Side-chain substitutions in a minibinder against an IrrE N-terminal-like domain-containing protein

Target, an IrrE N-terminal-like domain-containing protein: MEVTELVNRHNTANPFIIAEYENIDVKFVSLPSDLKGLMLSTPNDKPMIWINDNIRDCNLRYLVMAHELKHALDHYGLDGFYTAAYHGKGKLENEADRFATELMLLFYQEKYEDVPETFDTLKATFGIKEEMRKYY

Starting minibinder, 91 residues: PSNEDLFQLIFVILFALLSDPNDEAGLNEALDLLDRVSNLTPEQRKWSKLLRAGLIKARNVPTDEKVAAIQEAYGFAAAAYAAARRHRKAQ

Folding the sequences together gives this model.
């Protein structure tokens, strides 16, 4: 699903509010420190998202949520089970990174009522990695 | 700890085991946690039985089969967790 279509549908770029409207269950969970988030898909359930509790109060939570939201919307397994670790192909991770970067651009405009002057502003605001510059 | 909490812990252990599949202590810890679930709904019982069988299988298969067995088991753990969470939210 394209970012602009999703934002227009829900009238927000906030990924936590979008998940709420999509009935995607979200929980802050104590995870290993190098695992920021995880999408879980099970038979007969909407996908679920875990966000590491150690980023609960950081703007980074929005970037991580946006990344996992793409997995929940478009990457869940047809055989009934999916996790990022099990199905983490490079192509699907690139799609999630692109989606997250694009959504954070729109969320920045929503949150601050202005466009970021440069990618470096967006990067500093949400903790986006340098390699995502290509999606700006 | 609730059944939801116990299934969550088991899932996290299994996720970590994907990077260390020969950690028998981790598999045993997951089985010990599973022994603590109680008052299971029929749906939770279904997934708990599959999860237990999967954990035992992961412990017993040859090293080159352990990752696949662990992957199957954590799918059952995720399903058990989802069932427990739905049950708690319904109350």
């Amino acid at each position: 699903m394209e970012v602009t279509e999703l934002v227009n549908r829900h009238n927000t770029a906030n990924p936590f509010i979008i998940a709420e409207y999509e009935n995607i269950d979200v929980k802050f969970v104590s995870l290993p420190s190098d695992l920021k988030g995880l999408m879980l898909s099970t038979p007969n359930d909407k996908p679920m998202i875990w966000i590491n509790d150690n980023i609960r109060d950081c703007n980074l939570r929005y970037l991580v949520m946006a990344h996992e939201l793409k997995h929940a919307l478009d990457h869940y397994g047809l055989d009934g089970f999916y996790t990022a670790a099990y199905h983490g192909k490079g192509k699907l991770e690139n799609e999630a990174d692109r989606f997250a970067t694009e959504l954070m651009l729109l969320f920045y405009q929503e949150k601050y009522e202005d466009v970021p002057e440069t990618f470096d502003t967006l990067k500093a605001t949400f903790g986006i990695k340098e390699e995502m510059r290509k999606y700006y | 700890p609730s059944n939801e909490d116990l299934f969550q812990l088991i899932f996290v252990i299994l996720f970590a085991l994907l990077s260390d599949p020969n950690d028998e202590a981790g598999l045993n810890e997951a089985l010990d946690l599973l022994d603590r679930v109680s008052n299971l709904t029929p749906e939770q019982r279904k997934w708990s039985k599959l999860l237990r069988a999967g954990l035992i299988k992961a412990r017993n298969v040859p090293t080159d089969e352990k990752v696949a067995a662990i992957q199957e088991a954590y799918g059952f753990a995720a399903a058990a967790y989802a069932a427990a969470r739905r049950h708690r939210k319904a109350q």

The site centred on a hydrophobic surface formed by the target's strand residues Val29, Leu38, Leu40, Met48 and Trp50. Target Lys27 added a positive charge, and the surrounding loops supplied the acidic Asp25 and Asp45 and the nonpolar Pro32, Leu35 and Phe81. The binder met this surface mainly with helices 1 and 4. All structures and effects described here were computed from predicted models of the interface, and none was measured.

Each variant was compared with its parent, the best design at that point. Substitutions are always in the binder, and target residues are identified as such.

The first variant, p.Tyr81Glu, replaced a helix 4 tyrosine that lay against target Met48 and Trp50 and hydrogen-bonded to the latter. It was predicted to be deleterious and was dropped. The binder could no longer be placed reliably, perhaps because a charged carboxylate was a poor substitute for a ring on this hydrophobic surface.

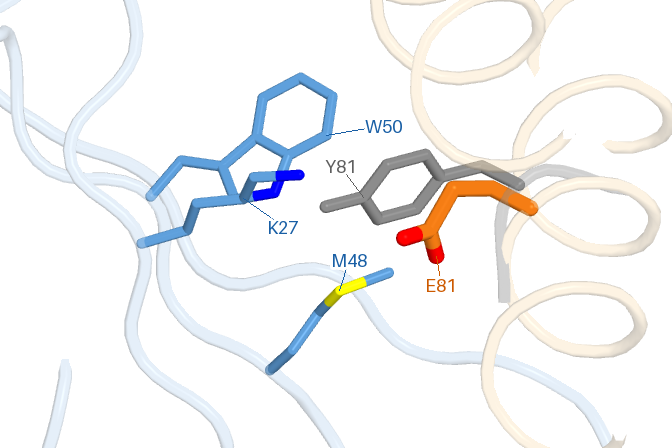
The p.Tyr81Glu substitution beside target Lys27, Met48 and Trp50, with the old side chain in gray, the new one in orange and target residues in blue. Dashes in these pictures mark polar contacts in a single prediction; only those that persist from model to model count as bonds in the text.

Next door, p.Ala82Phe enlarged a residue whose only partner was target Met48. The modelled interface improved greatly, and this variant became the parent. Phe82 kept that contact and reached target Leu40, Ser41, Thr42 and Asp45, suggesting that the ring filled space between strand and loop that a methyl group had left empty. Binder Ala78 also met target Tyr82 and binder Arg85 met target Met48, while binder Tyr81 lost its hydrogen bond.

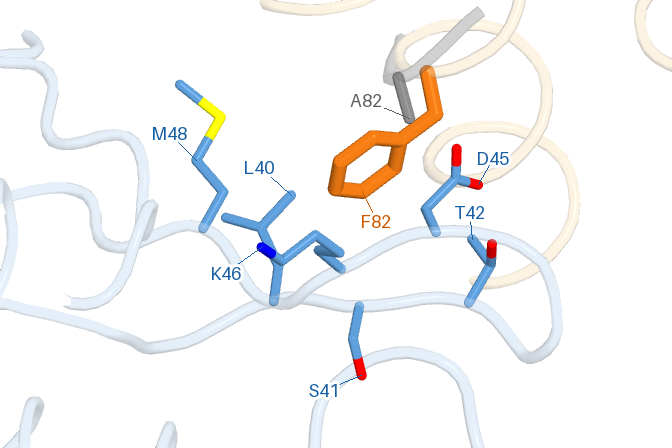
The p.Ala82Phe substitution among target Leu40, Ser41, Thr42, Asp45 and Met48.

The substitution p.Ala78Ile altered the helix 4 alanine now resting on target Tyr82. It was predicted to be neutral, so the parent stayed. Ile78 touched target Thr83 instead, apparently exchanging one contact for another of similar worth.

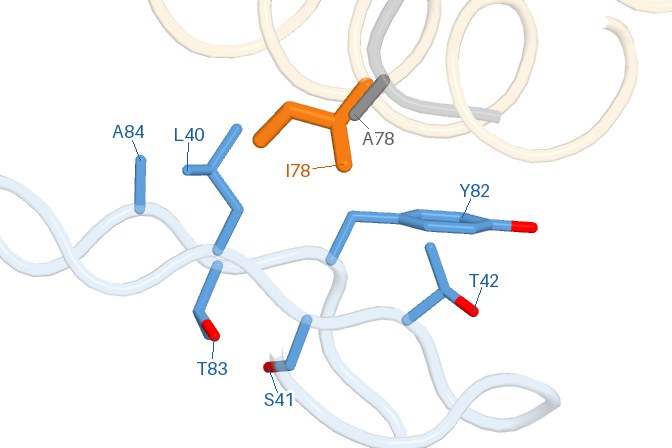
The p.Ala78Ile substitution with target Leu40, Tyr82 and Thr83.

Binder Arg86 formed a salt bridge with target Asp45, and p.Arg86Phe put an aromatic ring in its place. The modelled interface deteriorated sharply, and arginine was retained. No dependable pose emerged, but phenylalanine cannot pair with a carboxylate, so loss of the bridge was a likely cause.

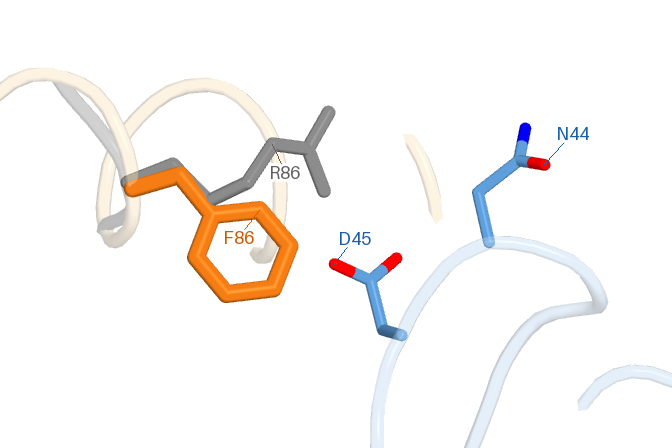
The p.Arg86Phe variant laid onto the parent's pose, near target Asn44 and Asp45.

Earlier in helix 4, p.Gln71Tyr replaced a glutamine that only grazed target Tyr86. The predicted effect was neutral, and the change was not kept. Tyr71 lay against target Phe81, Tyr82 and Tyr86 and hydrogen-bonded to the backbone of target Tyr82, which lost its contact with binder Ala78. A richer set of contacts here brought no net advantage.

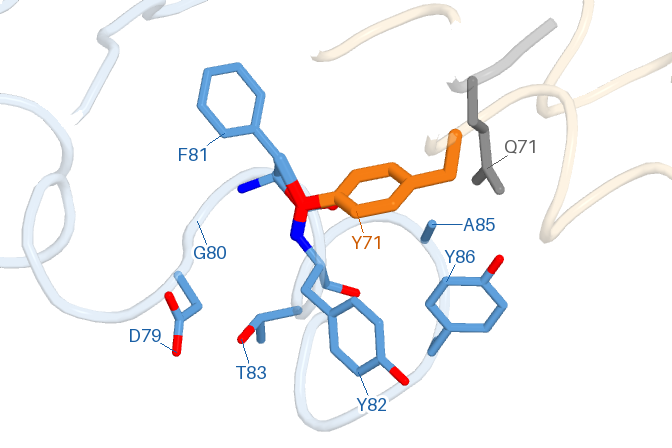
The p.Gln71Tyr substitution beside target Phe81, Tyr82 and Tyr86.

With p.Tyr81Trp, a larger aromatic residue took over from the tyrosine covering target Met48 and Trp50. This was predicted to be strongly deleterious, and tyrosine stayed. The model gave no trustworthy placement of the binder. Together with the glutamate result, this suggested that the position depended on the size and shape of the ring as well as its hydrophobic face.

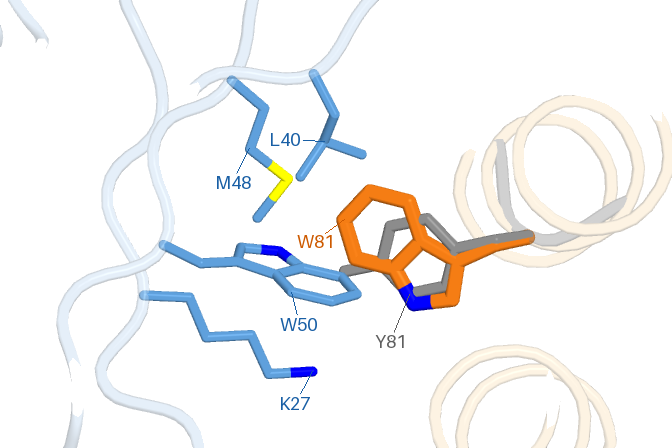
The p.Tyr81Trp variant laid onto the parent's pose, with target Lys27, Leu40, Met48 and Trp50.

A double variant combined p.Ala78Ile with p.Phe82Ala. In the parent, Ala78 touched target Tyr82, and Phe82 spanned target Leu40, Ser41, Thr42, Asp45 and Met48. The modelled interface deteriorated, and the pair was discarded. Ile78 reached target Leu40, but Ala82 held only target Met48, which binder Arg85 no longer touched. Binder Trp47 and Ala79 met target Phe81 and binder Tyr81 regained its hydrogen bond, without making up the difference. Since p.Ala78Ile alone had been neutral, removal of the ring was the probable cause.

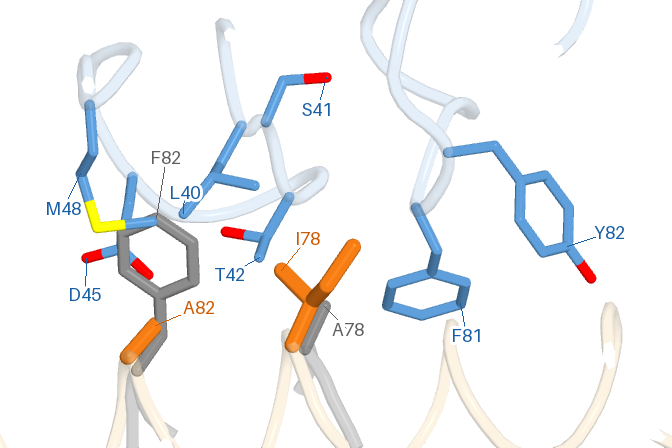
The p.Ala78Ile and p.Phe82Ala substitutions with target Leu40, Thr42, Asp45, Met48 and Tyr82.

The substitution p.Arg86Lys exchanged the arginine paired with target Asp45 for another positive residue. It was predicted to be strongly deleterious and was not carried forward. Lys86 still made the salt bridge, while binder Tyr74 gained a contact with target Phe81 and binder Ala78 lost its contact with target Tyr82. These shifts did not readily explain so large an effect. Arginine's longer reach and flat guanidinium group may have mattered beyond charge alone.

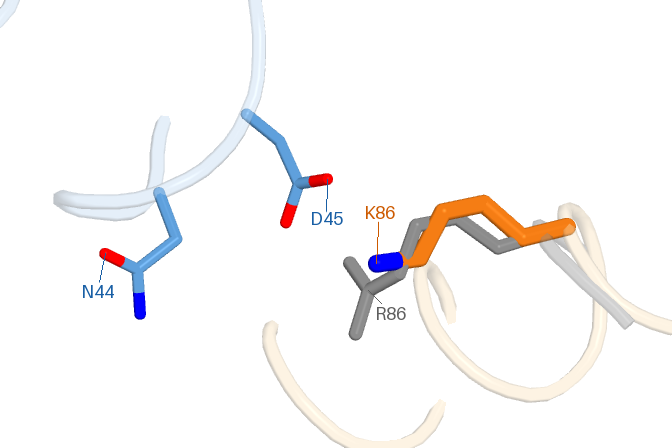
The p.Arg86Lys substitution next to target Asn44 and Asp45.

In p.Gln71Thr, a short, branched residue replaced the glutamine at the edge of target Tyr86. The modelled interface was essentially unchanged in quality, and the parent stood. Thr71 settled against target Tyr82, a contact that seemed to add little.

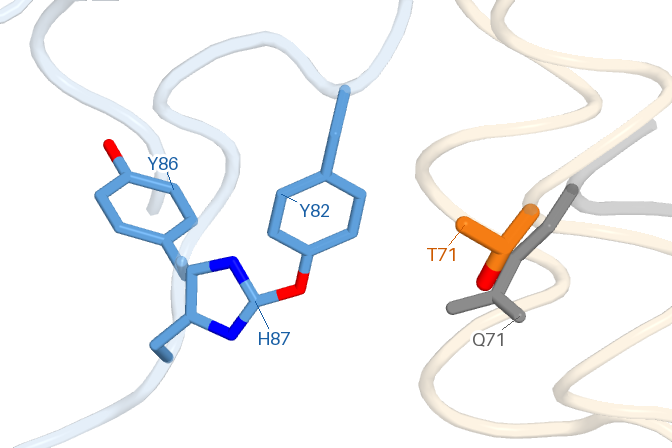
The p.Gln71Thr substitution with target Tyr82, Tyr86 and His87.

On helix 2, p.Leu27Tyr changed a residue with no persistent contact to the target. It was predicted to be beneficial and joined Phe82 in the parent. Tyr27 had no lasting target partner either, and the only contact change was that binder Ala78 came off target Tyr82. The contacts did not explain the gain, though an indirect effect on the binder's helices was possible.

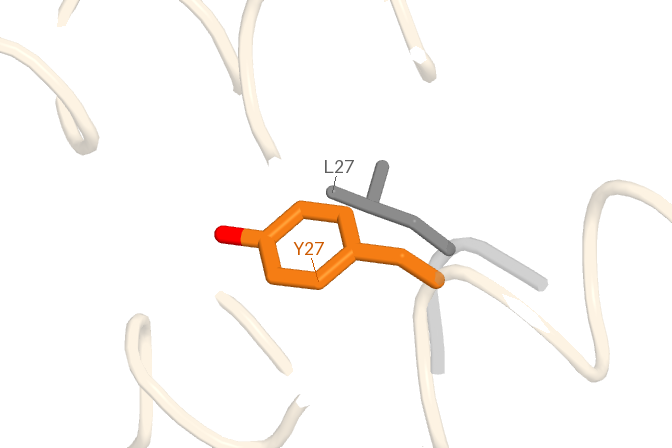
The p.Leu27Tyr substitution, with no target residue near enough to be drawn.

On helix 1, p.Phe15Leu replaced a ring that leaned on target Leu35. The modelled interface improved, and the substitution was carried forward. Leu15 touched target Pro32 and Leu38 as well as Leu35. The smaller, branched side chain probably nestled among these aliphatic residues better than a rigid, flat ring could.

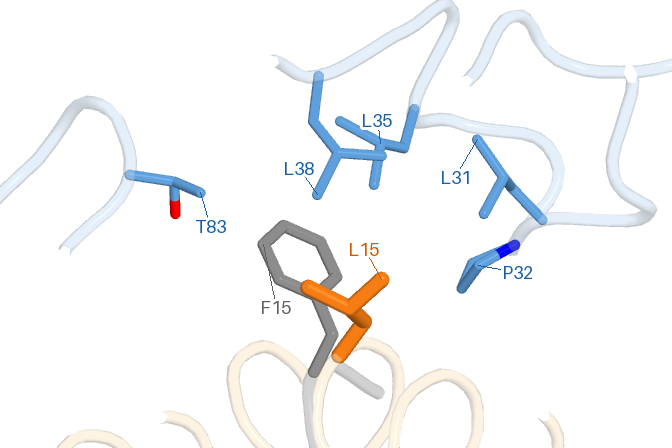
The p.Phe15Leu substitution among target Leu31, Pro32, Leu35 and Leu38.

The next variant paired p.Gly75Ser with p.Phe82Ile on helix 4. Gly75 had only brushed target Phe81, whereas Phe82 still spanned target Leu40, Ser41, Thr42, Asp45 and Met48. The pair was predicted to be strongly deleterious, and neither change was kept. Ser75 made fuller contact with target Phe81, but Ile82 retained only target Ser41 and Asp45. Losing the hydrophobic strand contacts was a plausible cause, in line with the alanine results at position 82, although a cost from the serine could not be excluded.

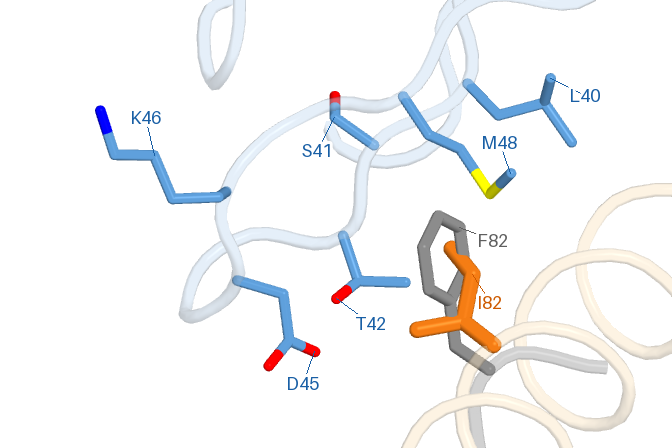
The p.Phe82Ile substitution with target Leu40, Ser41, Thr42, Asp45 and Met48.

The substitution p.Gln71Ile placed a hydrophobic side chain where glutamine, in this parent, lightly touched target Tyr82. The modelled interface deteriorated, so glutamine remained. Ile71 lay against target Tyr82 and Tyr86, contacts that offered no clear reason for the decline. A wholly nonpolar residue may have suited this spot less well than glutamine, tyrosine or threonine, each of which carries a polar group.

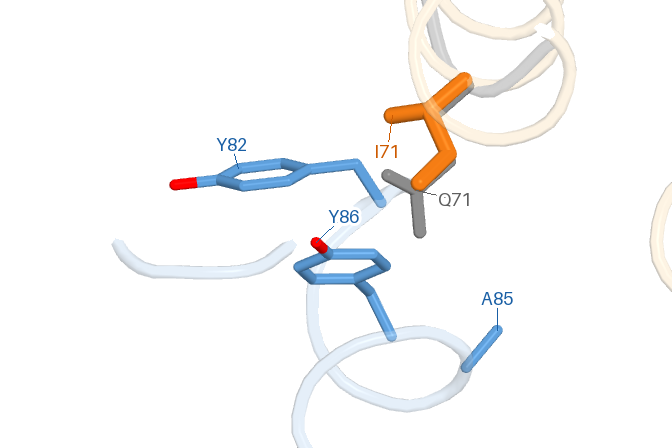
The p.Gln71Ile substitution beside target Tyr82, Ala85 and Tyr86.

Binder Val12, on helix 1, sat against target Leu31, and p.Val12Trp made it much larger. The prediction was strongly deleterious, and valine was kept. The complex had no reliable arrangement, possibly because an indole could not fit between the helix and the target loop.

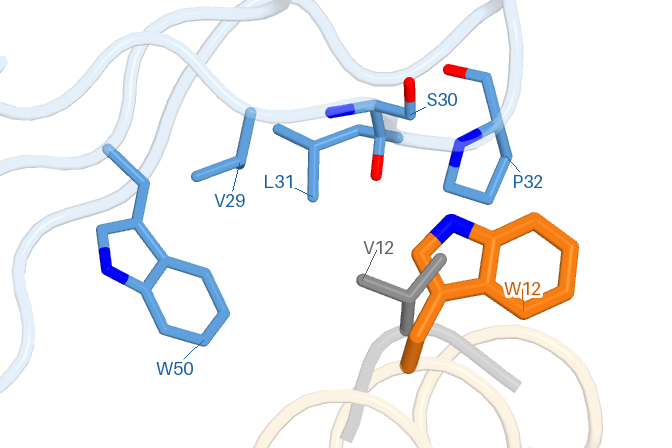
The p.Val12Trp substitution with target Val29, Leu31, Pro32 and Trp50.

The substitution p.Ala78Ile was then made in the parent carrying Tyr27 and Leu15, where Ala78 just skimmed target Thr42 and Phe81. It was predicted to be neutral and was left out. Ile78 made only glancing contacts with target Leu40, Ser41, Thr42, Tyr82 and Ala84, while binder Trp47 and Ala79 came against target Tyr82. The added bulk seemed to find no firm seat.

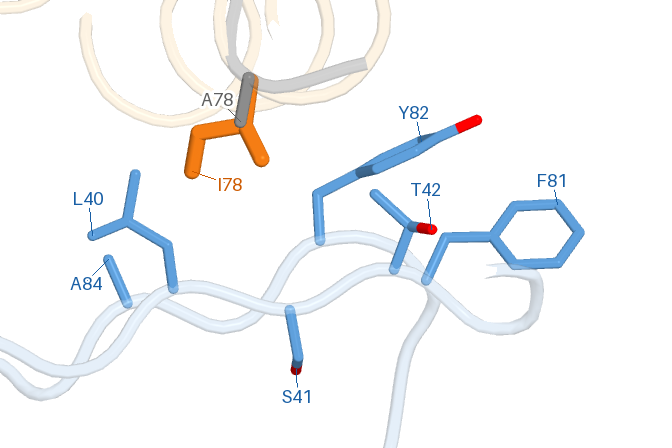
The p.Ala78Ile substitution among target Leu40, Thr42, Phe81, Tyr82 and Ala84.

Another variant joined p.Phe82Trp with p.Arg86Pro, changing both the ring beside target Leu40 and Met48 and the arginine bridged to target Asp45. The modelled interface deteriorated severely, and the parent was unchanged. No credible pose was obtained. Proline cannot form the salt bridge and tends to disrupt helices, and tryptophan may have been too large, but their separate effects were unknown.

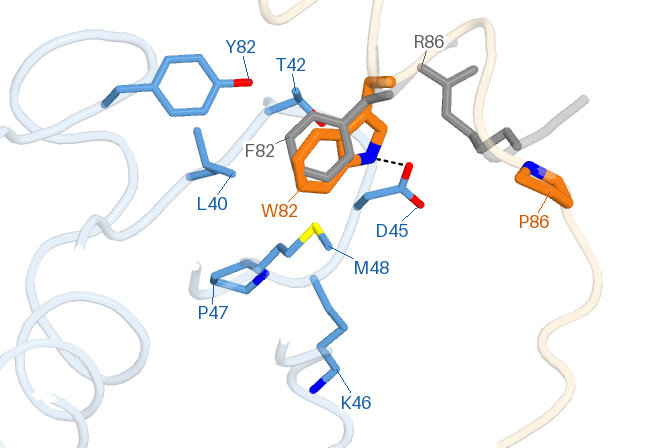
The p.Phe82Trp and p.Arg86Pro substitutions with target Leu40, Thr42, Asp45 and Met48.

The substitutions p.Phe11Ala and p.Ala78Ile were made together. Phe11, on helix 1, had covered target Leu38, Leu40 and Trp50, while Ala78 had marginal contact with target Thr42 and Phe81. The combination was predicted to be beneficial and became the parent. Ala11 kept only target Trp50, and Ile78 took over the contact with target Leu40. Isoleucine alone had been neutral in the same parent, so removing the ring may have made room for it. Because p.Phe11Ala was never tested alone, it could also have helped independently.

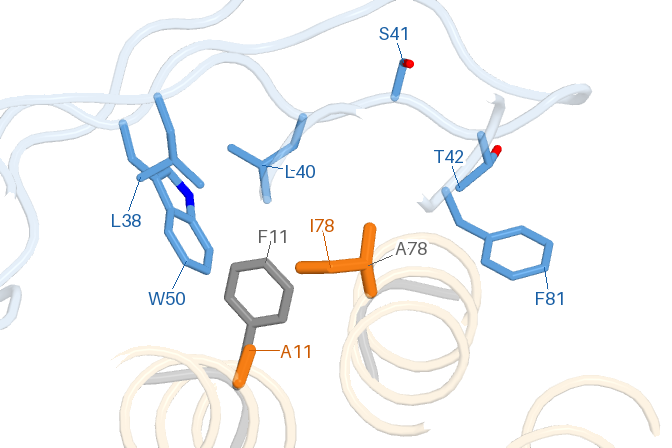
The p.Phe11Ala and p.Ala78Ile substitutions with target Leu38, Leu40, Thr42 and Trp50.

The substitution p.Glu72Asp shortened an acidic helix 4 residue that had no consistent target partner. Its predicted effect was neutral, and glutamate stayed. Asp72 likewise formed no stable contact, so keeping the charge probably left little for the target to distinguish.

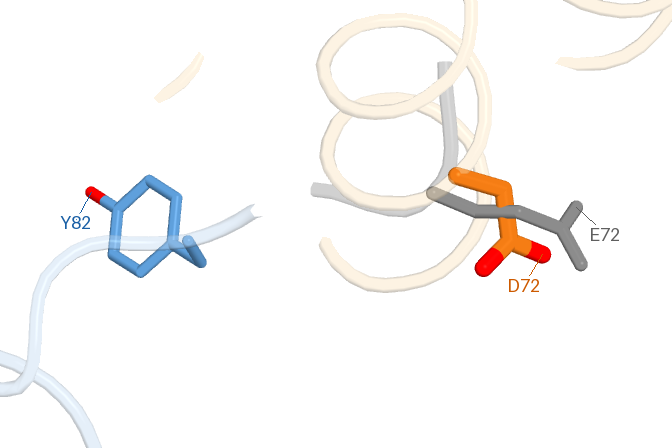
The p.Glu72Asp substitution with target Tyr82.

The best design overall carried p.Phe11Ala, p.Phe15Leu, p.Leu27Tyr, p.Ala78Ile and p.Ala82Phe. Its interface was modelled with confidence and was greatly improved over that of the starting design.

Its sequence was: PSNEDLFQLIAVILLALLSDPNDEAGYNEALDLLDRVSNLTPEQRKWSKLLRAGLIKARNVPTDEKVAAIQEAYGFAIAAYFAARRHRKAQ

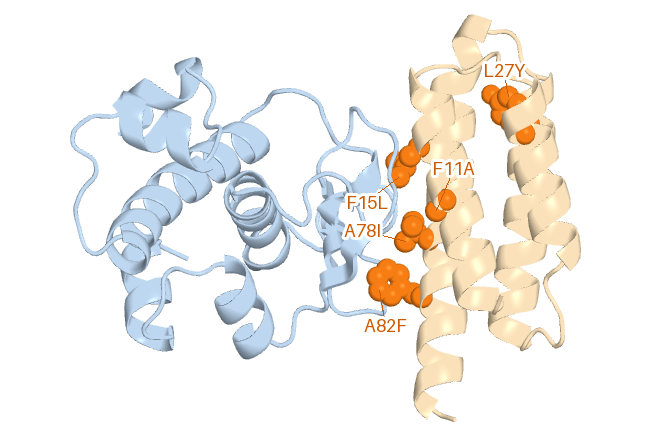
The whole final complex, with the target in pale blue, the binder in pale orange and the side chains that differ from the start as orange spheres.

The predictions favored a binder that covered the target's hydrophobic strands with two adjacent aromatic residues on helix 4. Tyr81 lay over target Met48 and Trp50, and Phe82, the source of the largest gain, reached from target Leu40 and Met48 to the loop between them. Around this core they favored modest aliphatic side chains: Val12 against target Leu31, Leu15 among target Pro32, Leu35 and Leu38, and Ile78 on target Leu40 in combination with Ala11. Among the polar contacts, position 86 called for arginine opposite target Asp45. Binder Arg85 and Lys89 paired with target Asp25, and binder Gln8 hydrogen-bonded to target Lys27, though those positions were never varied. Tyr27 was favored for reasons the contacts did not reveal.

The predictions argued against tryptophan at binder positions 12 and 81, glutamate at 81, and phenylalanine or even lysine at 86. Every variant that gave up Phe82 also fared worse, although each carried a second substitution. Extra contacts from position 71 to the region around target Tyr82 and Tyr86 brought no predicted benefit, so a close fit on the strands and their neighbouring loops appeared to matter more than a wider footprint.